# Fitting a nanobody to a helical surface of a transposase

How does a binder cover an oily patch while also satisfying the charges and backbone groups around it? That is the problem posed by this site on a transposase from Cyanophyceae. Its helices present aromatic and aliphatic side chains, with acidic and basic residues close by and a loop alongside. Burying nonpolar surface is generally favorable, but a polar group that gives up its water needs a new partner.

The target sequence, possibly a single domain of the protein: MSEATLSISITELIPMLTAIAERNWEKFKEVEKQFVTKHGVEAWEEFFAFRLKPALDKDSDRWLLIQWCSQGIKSIKTVA

The starting binder, a nanobody of 120 residues: QLQLVESGGGLVQAGGSMRLSCAASGTIDDYAFGWHRQAPGKQRELVARIARDVAVYDDSVKGRFTISRDNTKNTVYLQMNSLKVEDTAVYYCAAYDLRGMSGFDEPDYWGQGTQVTVSS

Here is the predicted structure of the unmutated complex.
């Protein structure tokens, strides 16, 4: 694993963990959107599965799942 | 890649019960599922969603509908009790890939839909 790849992982992980620690769903979505804009959806899926999710304690993991599951029909609105 | 096939829709009298099934073509462990419905002239609306053991319901169906899943059968269910005429709609099963949770909660896969008609 390259030093550049490792550095990118650390740089992106801290803001996500911060949003989750603050229990701030809107901040989490904003940071996710910035990540996807910069690196793409496939990179986000890999980052989430192998970096972010394993770093969560049980309470944070469950909080995140509940936030996601509780979303209404927000996906039909476009944010410009 | 994941195919979803709904079954169980049809005609039922008000006050009756009906169970919808959504059979997936592969393992569902990494997916969340939603049941959505669309009545004539209305927007499609989320009715219930399940992610692992967390289930959420629209206020209009809470206490009457139950979403559940059987990962060993790759199937998701919607048990509908105390049905009302306003529950008449096409019901769609949708799957969400949970490997990258997204504030962008567009389903990755949709079923074809099944008609539920509640007569008075």

All structures and binding effects here are computed, and none is measured. Numbering runs sequentially along each chain and follows no antibody scheme.

At the start, the binder's CDR2 loop lies along the target helix carrying Arg62, Leu65 and Cys69, while CDR3 reaches toward target Glu32, Trp44 and Phe48. All three CDRs meet target Trp68. Each mutant is made from, and compared with, the best design so far, called the parent.

## 1. A51R

With A51R in place, the binder is predicted to bind less well. Binder Ala51, in CDR2, rests against target Leu65, Trp68 and Cys69. Arginine gives up Cys69, and nearby binder Val56 loses target Ser70. A long, charged side chain probably fits poorly in a nonpolar spot that accommodates a methyl group.

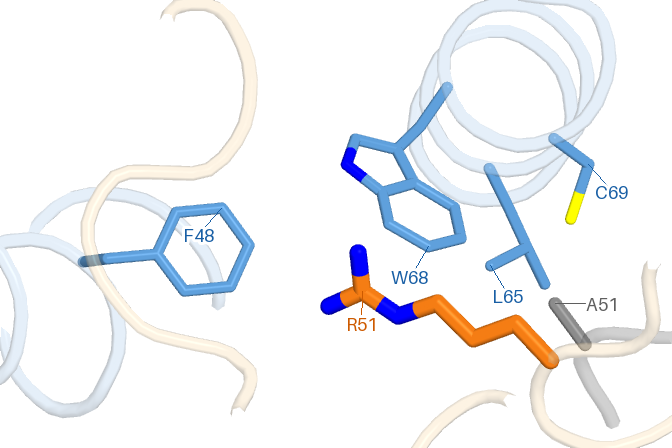
A51R, with the old side chain in gray, the new one in orange, and target Phe48, Leu65, Trp68 and Cys69 in blue. Dashes in these pictures mark polar contacts in a single prediction; a bond that most other predictions lack is treated as absent in the text.

## 2. D53F

Predicted engagement of the target wanes with D53F. Binder Asp53, in CDR2, forms a salt bridge with target Arg62. Phenylalanine instead lies against target Arg62, Leu65 and Ile66. Touching more of the helix apparently does not repay the loss of the charge pair.

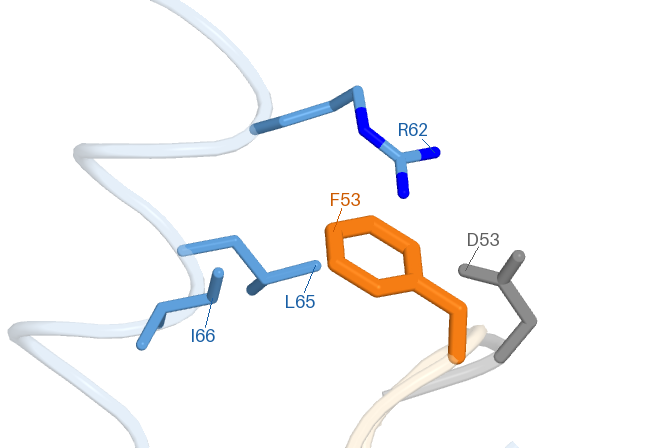
D53F beside target Arg62, Leu65 and Ile66.

## 3. V56Q

V56Q is expected to weaken binding greatly. In the parent, CDR2 residue Val56 sits against target Cys69 and Ser70. The mutant cannot be placed reliably on the target, so its contacts are unknown. One possibility is that the longer, polar glutamine cannot replace the compact fit of valine.

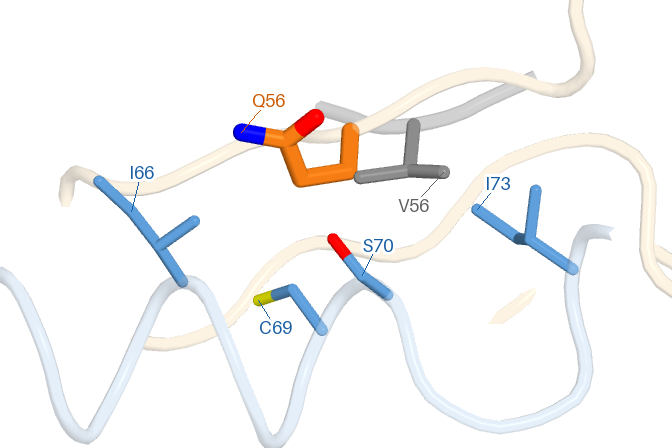
V56Q with target Ile66, Cys69, Ser70 and Ile73.

## 4. G100R+M101R

G100R+M101R appears to have little effect on predicted binding, and the parent stays. In CDR3, Arg100 gains contact with target Glu45, which glycine only grazes. Arg101, however, largely gives up methionine's contacts with target Phe48, Leu64, Leu65 and Trp68, along with a backbone hydrogen bond to Trp44. A gain may offset a loss, but the paired edits cannot be judged separately.

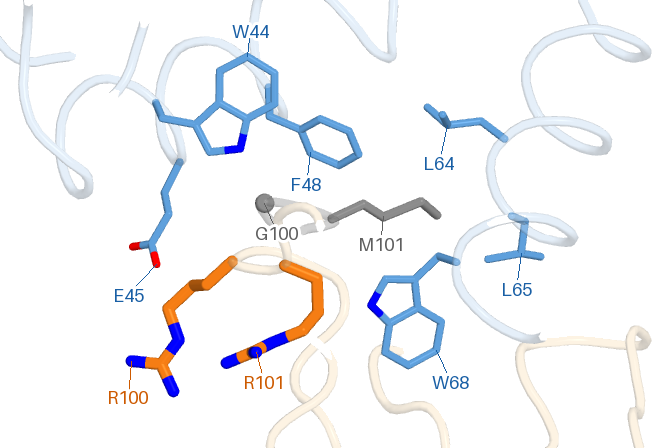
G100R+M101R among target Trp44, Glu45, Phe48, Leu64, Leu65 and Trp68.

## 5. G103R

What is modeled here is G103R, and it appears to leave binding about the same. Binder Gly103, in CDR3, makes a backbone hydrogen bond to target Glu32. Arginine loses it and only brushes target Glu45, while binder Ser102 also loses its bond to Glu32. A new contact between binder Phe104 and target Gln71 hardly explains such tolerance. The edit is not kept.

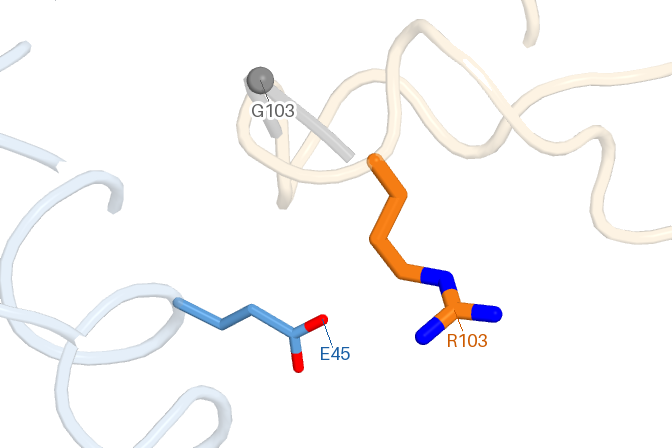
G103R near target Glu45, with the old binder laid onto the new pose.

## 6. D105P

With D105P in place, the binder is predicted to bind better. Binder Asp105, in CDR3, touches target Gln71, and proline keeps that contact while adding target Trp68. Its nonpolar ring suits an aromatic neighbor and also restricts the backbone, either of which could help. This mutant becomes the parent.

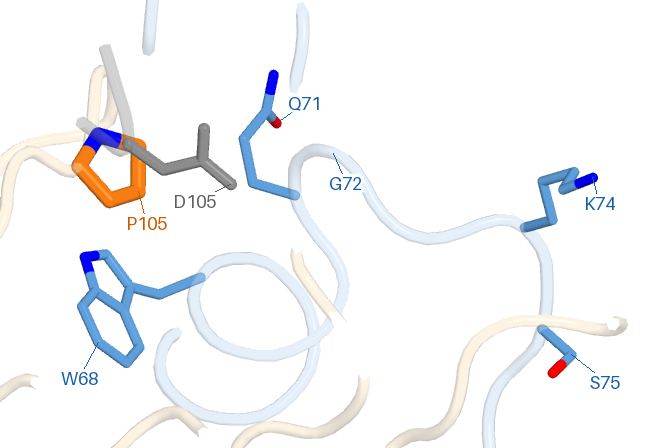
D105P with target Trp68, Gln71, Gly72, Lys74 and Ser75.

## 7. Y96D

Modeled engagement of the target falls with Y96D. Binder Tyr96, in CDR3, lies against target Trp68. Aspartate still touches it, but binder Ala51 and Pro105 no longer do. A small carboxylate is probably a poor substitute for a broad aromatic ring in the enclosure around this tryptophan.

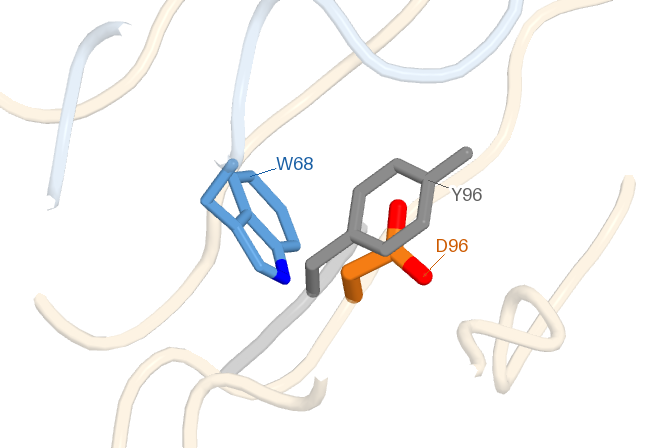
Y96D next to target Trp68.

## 8. R49Y

R49Y is expected to weaken binding severely. Binder Arg49, in CDR2, hydrogen-bonds to the backbone of target Trp68, Cys69 and Gln71 while resting against Trp68 and Cys69. No dependable arrangement emerges for the mutant. Arginine can donate hydrogen bonds to several carbonyls at once, a job that tyrosine's hydroxyl presumably cannot take over.

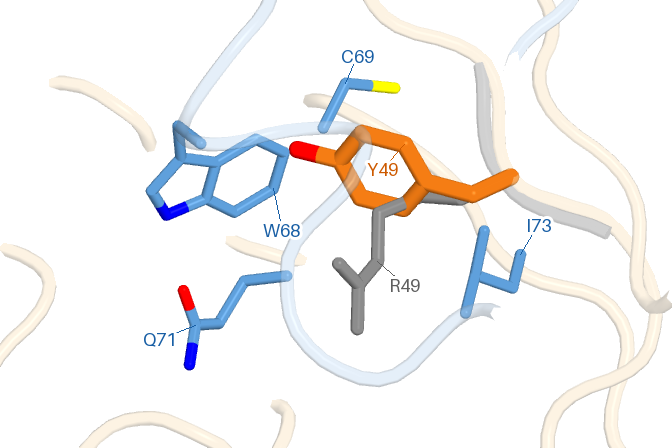
R49Y laid onto the earlier design's pose, with target Trp68, Cys69, Gln71 and Ile73.

## 9. D53E

D53E appears to make little difference to predicted binding and is not carried forward. Glutamate preserves the salt bridge to target Arg62 and also lies against that residue. Taken with D53F, this suggests that negative charge matters more than exact length at binder position 53.

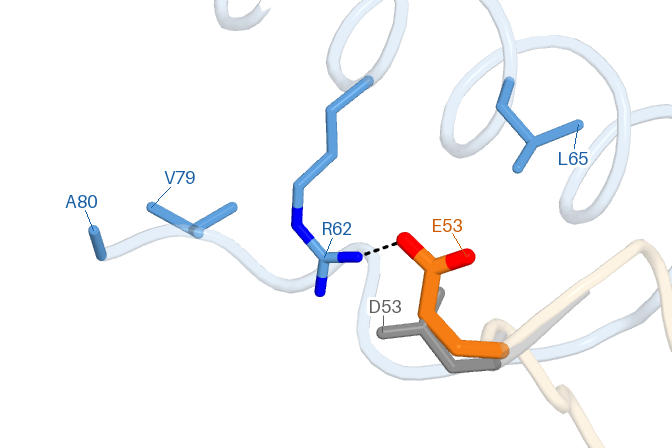
D53E with target Arg62, Leu65, Val79 and Ala80.

## 10. V54I

The edit modeled here is V54I, and it appears to enhance binding. Binder Val54, in CDR2, meets target Leu65, Ile66 and Cys69. Isoleucine retains them and reaches target Arg62, while binder Leu98 gains Leu65. The extra carbon plausibly fills spare room without abandoning the branched shape. V54I joins D105P in the parent.

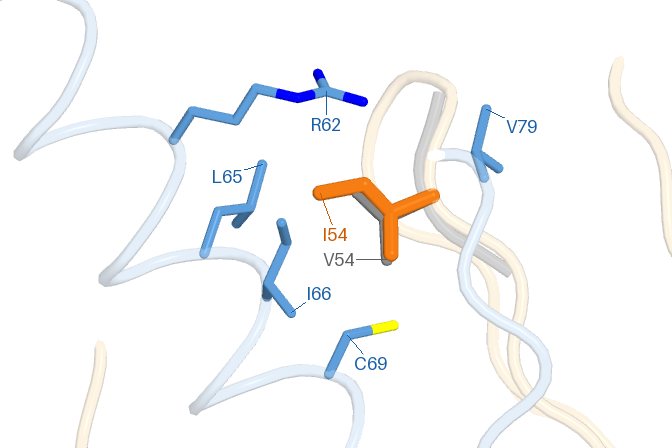
V54I with target Arg62, Leu65, Ile66, Cys69 and Val79.

## 11. G103W

With G103W in place, the binder is expected to bind worse. Tryptophan keeps the backbone bond to target Glu32, adds one to Gln71, and lies against Lys29, Glu32 and Lys33. Elsewhere, binder Arg49 loses its hydrogen bond to target Trp68, binder Ala51 loses contact with that residue, and binder Ser102 loses its bond to Glu32. The local gains seem to cost more in the surrounding fit than they return.

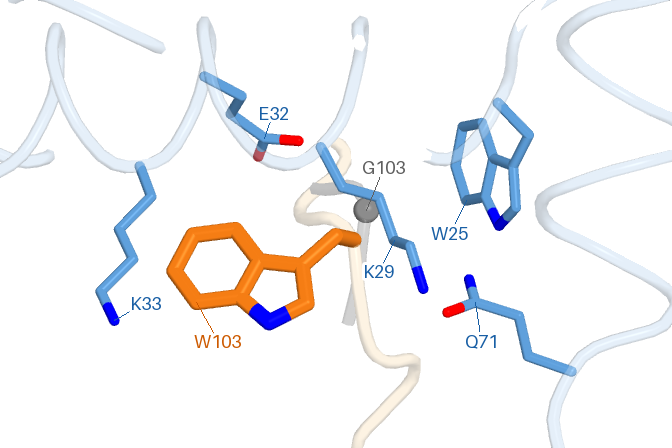
G103W with target Trp25, Lys29, Glu32, Lys33 and Gln71.

## 12. R52G

Predicted engagement of the target holds roughly steady with R52G, and the parent is retained. Binder Arg52, in CDR2, pairs with target Asp61 and touches Leu65, but also sits near the positive charge of target Lys53. Glycine makes no lasting contact. Attraction and repulsion may roughly cancel, or this salt bridge may simply be worth little.

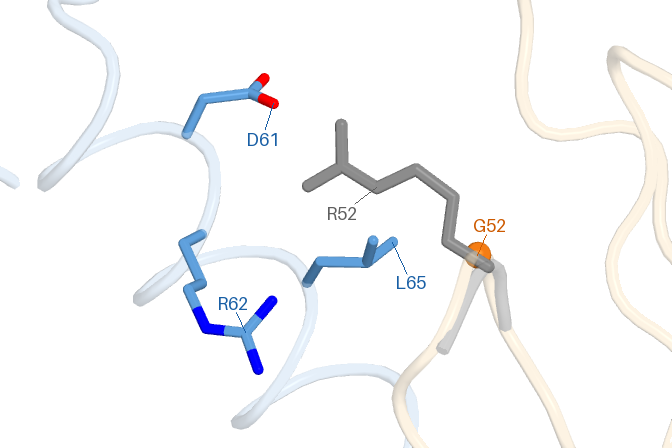
R52G beside target Asp61, Arg62 and Leu65.

## 13. I54V+R99S

I54V+R99S is expected to weaken binding. Returning binder position 54 to valine removes its contact with target Arg62. In CDR3, Arg99 skims target Glu45, Phe48 and Ala49, whereas serine has no persistent partner. Binder Arg49 also loses its bond to target Trp68. Mutant 10 suggests that the reversal contributes, but the share due to R99S is unknown.

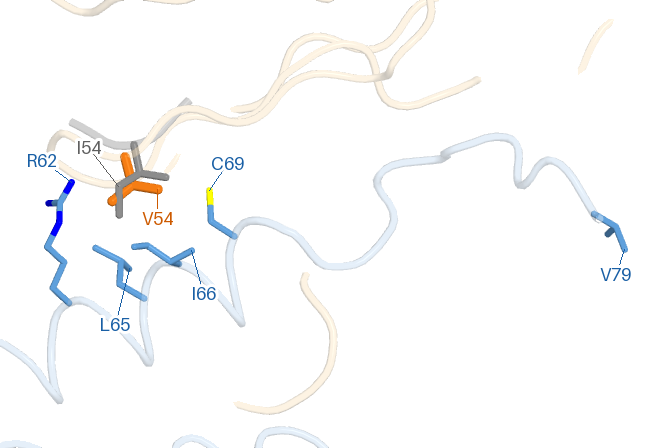
The I54V edit with target Arg62, Leu65, Ile66, Cys69 and Val79.

## 14. S102G

S102G appears to impair predicted binding. Binder Ser102, in CDR3, hydrogen-bonds to target Glu32 and makes a backbone bond to target Trp68. Glycine keeps neither, and the bond from binder Arg49 to Trp68 also disappears. Removing the hydroxyl and freeing the backbone may together unsettle this loop.

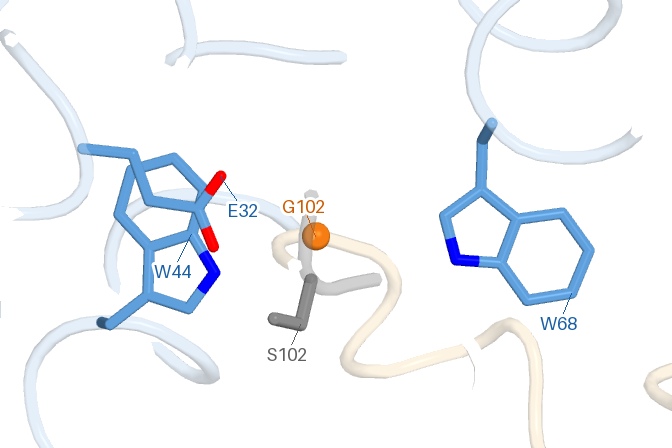
S102G among target Glu32, Trp44 and Trp68.

## 15. P105L

What is modeled in this case is P105L, and it appears to impair binding. Leucine touches target Trp68 and Gln71 just as proline does, although neighboring binder Phe104 loses target Lys29. Since proline outperforms both aspartate and leucine, its advantage probably lies in shaping the loop more than in nonpolar contact alone.

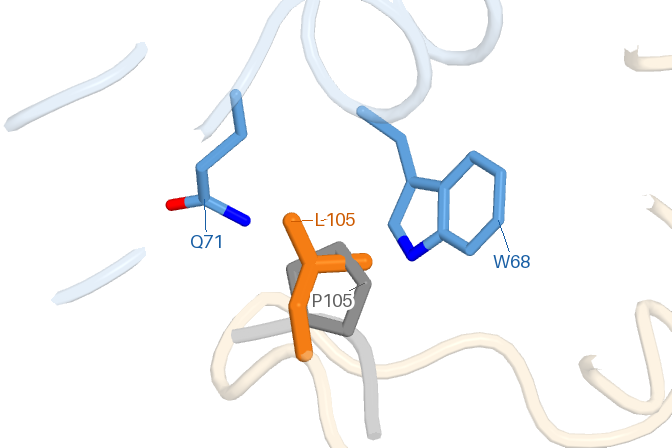
P105L beside target Trp68 and Gln71.

## 16. R99L

With R99L in place, the binder is predicted to bind less well. Both arginine and leucine make only glancing contact with target Glu45, Phe48 and Ala49, so the contacts do not explain the result. A longer-range attraction between binder Arg99 and target Glu45 is one possibility.

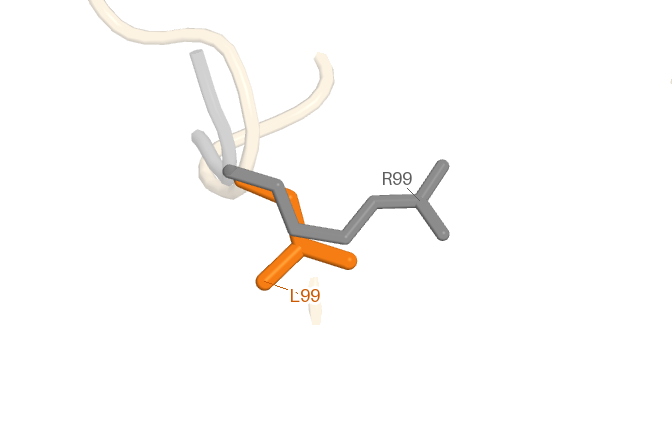
R99L, with no target residue close enough to be drawn.

## 17. R52E+L98M

Predicted engagement of the target strengthens with R52E+L98M. Binder Glu52 still touches target Leu65 and removes the like-charge pairing with target Lys53, but replaces the salt bridge to target Asp61 with a possible repulsion. In CDR3, Met98 keeps target Trp68 and loses Leu65, while binder Met101 gains target Phe28. Flexible methionine may let the loop settle better, though neither edit can be credited alone. Both enter the parent.

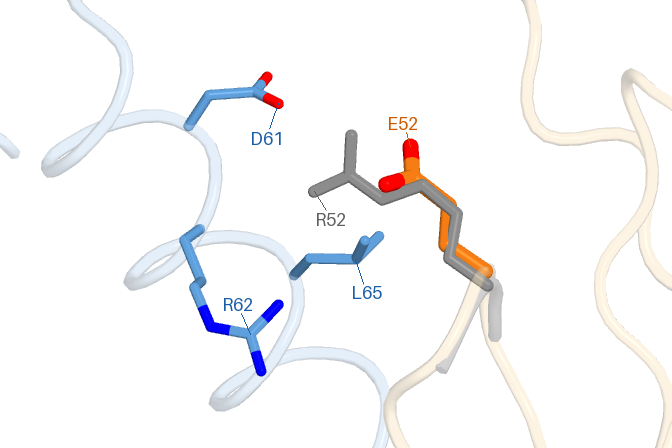
The R52E edit beside target Asp61, Arg62 and Leu65.

## 18. G103W

G103W, made in the updated parent, is expected to weaken binding greatly. Tryptophan again makes backbone bonds to target Glu32 and Gln71, and now rests against Glu32 and Val36. Target Trp68 again loses its bond to binder Arg49 and its contact with binder Ala51, and binder Met101 loses target Phe28. Because arginine is tolerated here in the starting design, the likely trouble is the broad, rigid ring and not simply the presence of a side chain.

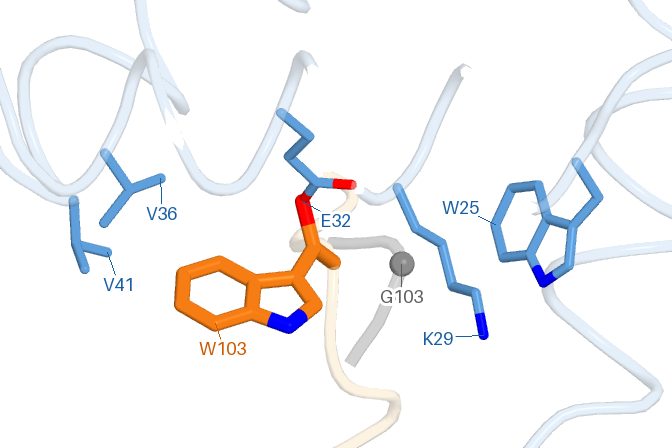
G103W with target Trp25, Lys29, Glu32, Val36 and Val41.

## What this target wants from a binder

The best design overall is mutant 17, which carries R52E+V54I+L98M+D105P relative to the start. It is predicted to bind far better than the starting nanobody, and its interface is modeled with confidence.

Its sequence: QLQLVESGGGLVQAGGSMRLSCAASGTIDDYAFGWHRQAPGKQRELVARIAEDIAVYDDSVKGRFTISRDNTKNTVYLQMNSLKVEDTAVYYCAAYDMRGMSGFPEPDYWGQGTQVTVSS

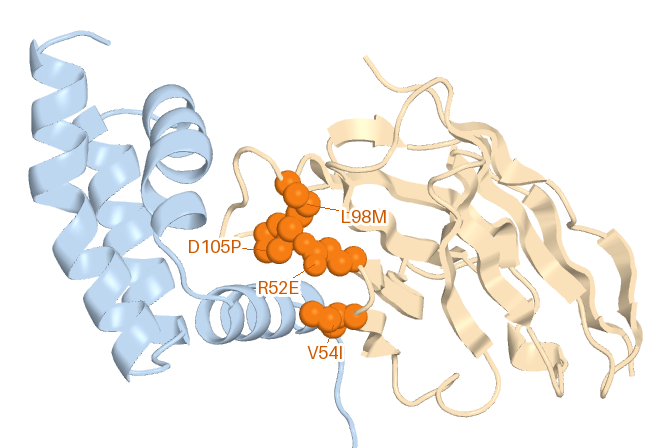
The whole final complex, with the target in pale blue, the binder in pale orange, and side chains that differ from the start as orange spheres.

The predictions favor a binder that surrounds target Trp68 with largely nonpolar side chains, here Ala32, Ala51, Tyr96, Met98, Met101 and Pro105. Among the residues tried, they prefer a small one at binder position 51, an aromatic one at 96 and proline at 105. Along the same target helix, they favor branched hydrophobic residues, with isoleucine at binder position 54 and valine at 56.

The favored polar groups have specific partners: binder Arg49 for the target backbone around Trp68, an acid at binder position 53 for target Arg62, and binder Ser102 for target Glu32. Binder Arg99 is also preferred despite its faint contacts, whereas position 52 seems permissive.

The predictions disfavor charged or polar replacements at binder positions 51, 56 and 96, removal of those polar partners, and tryptophan at 103. Added contacts tend not to help when they come at the expense of the fit around target Trp68.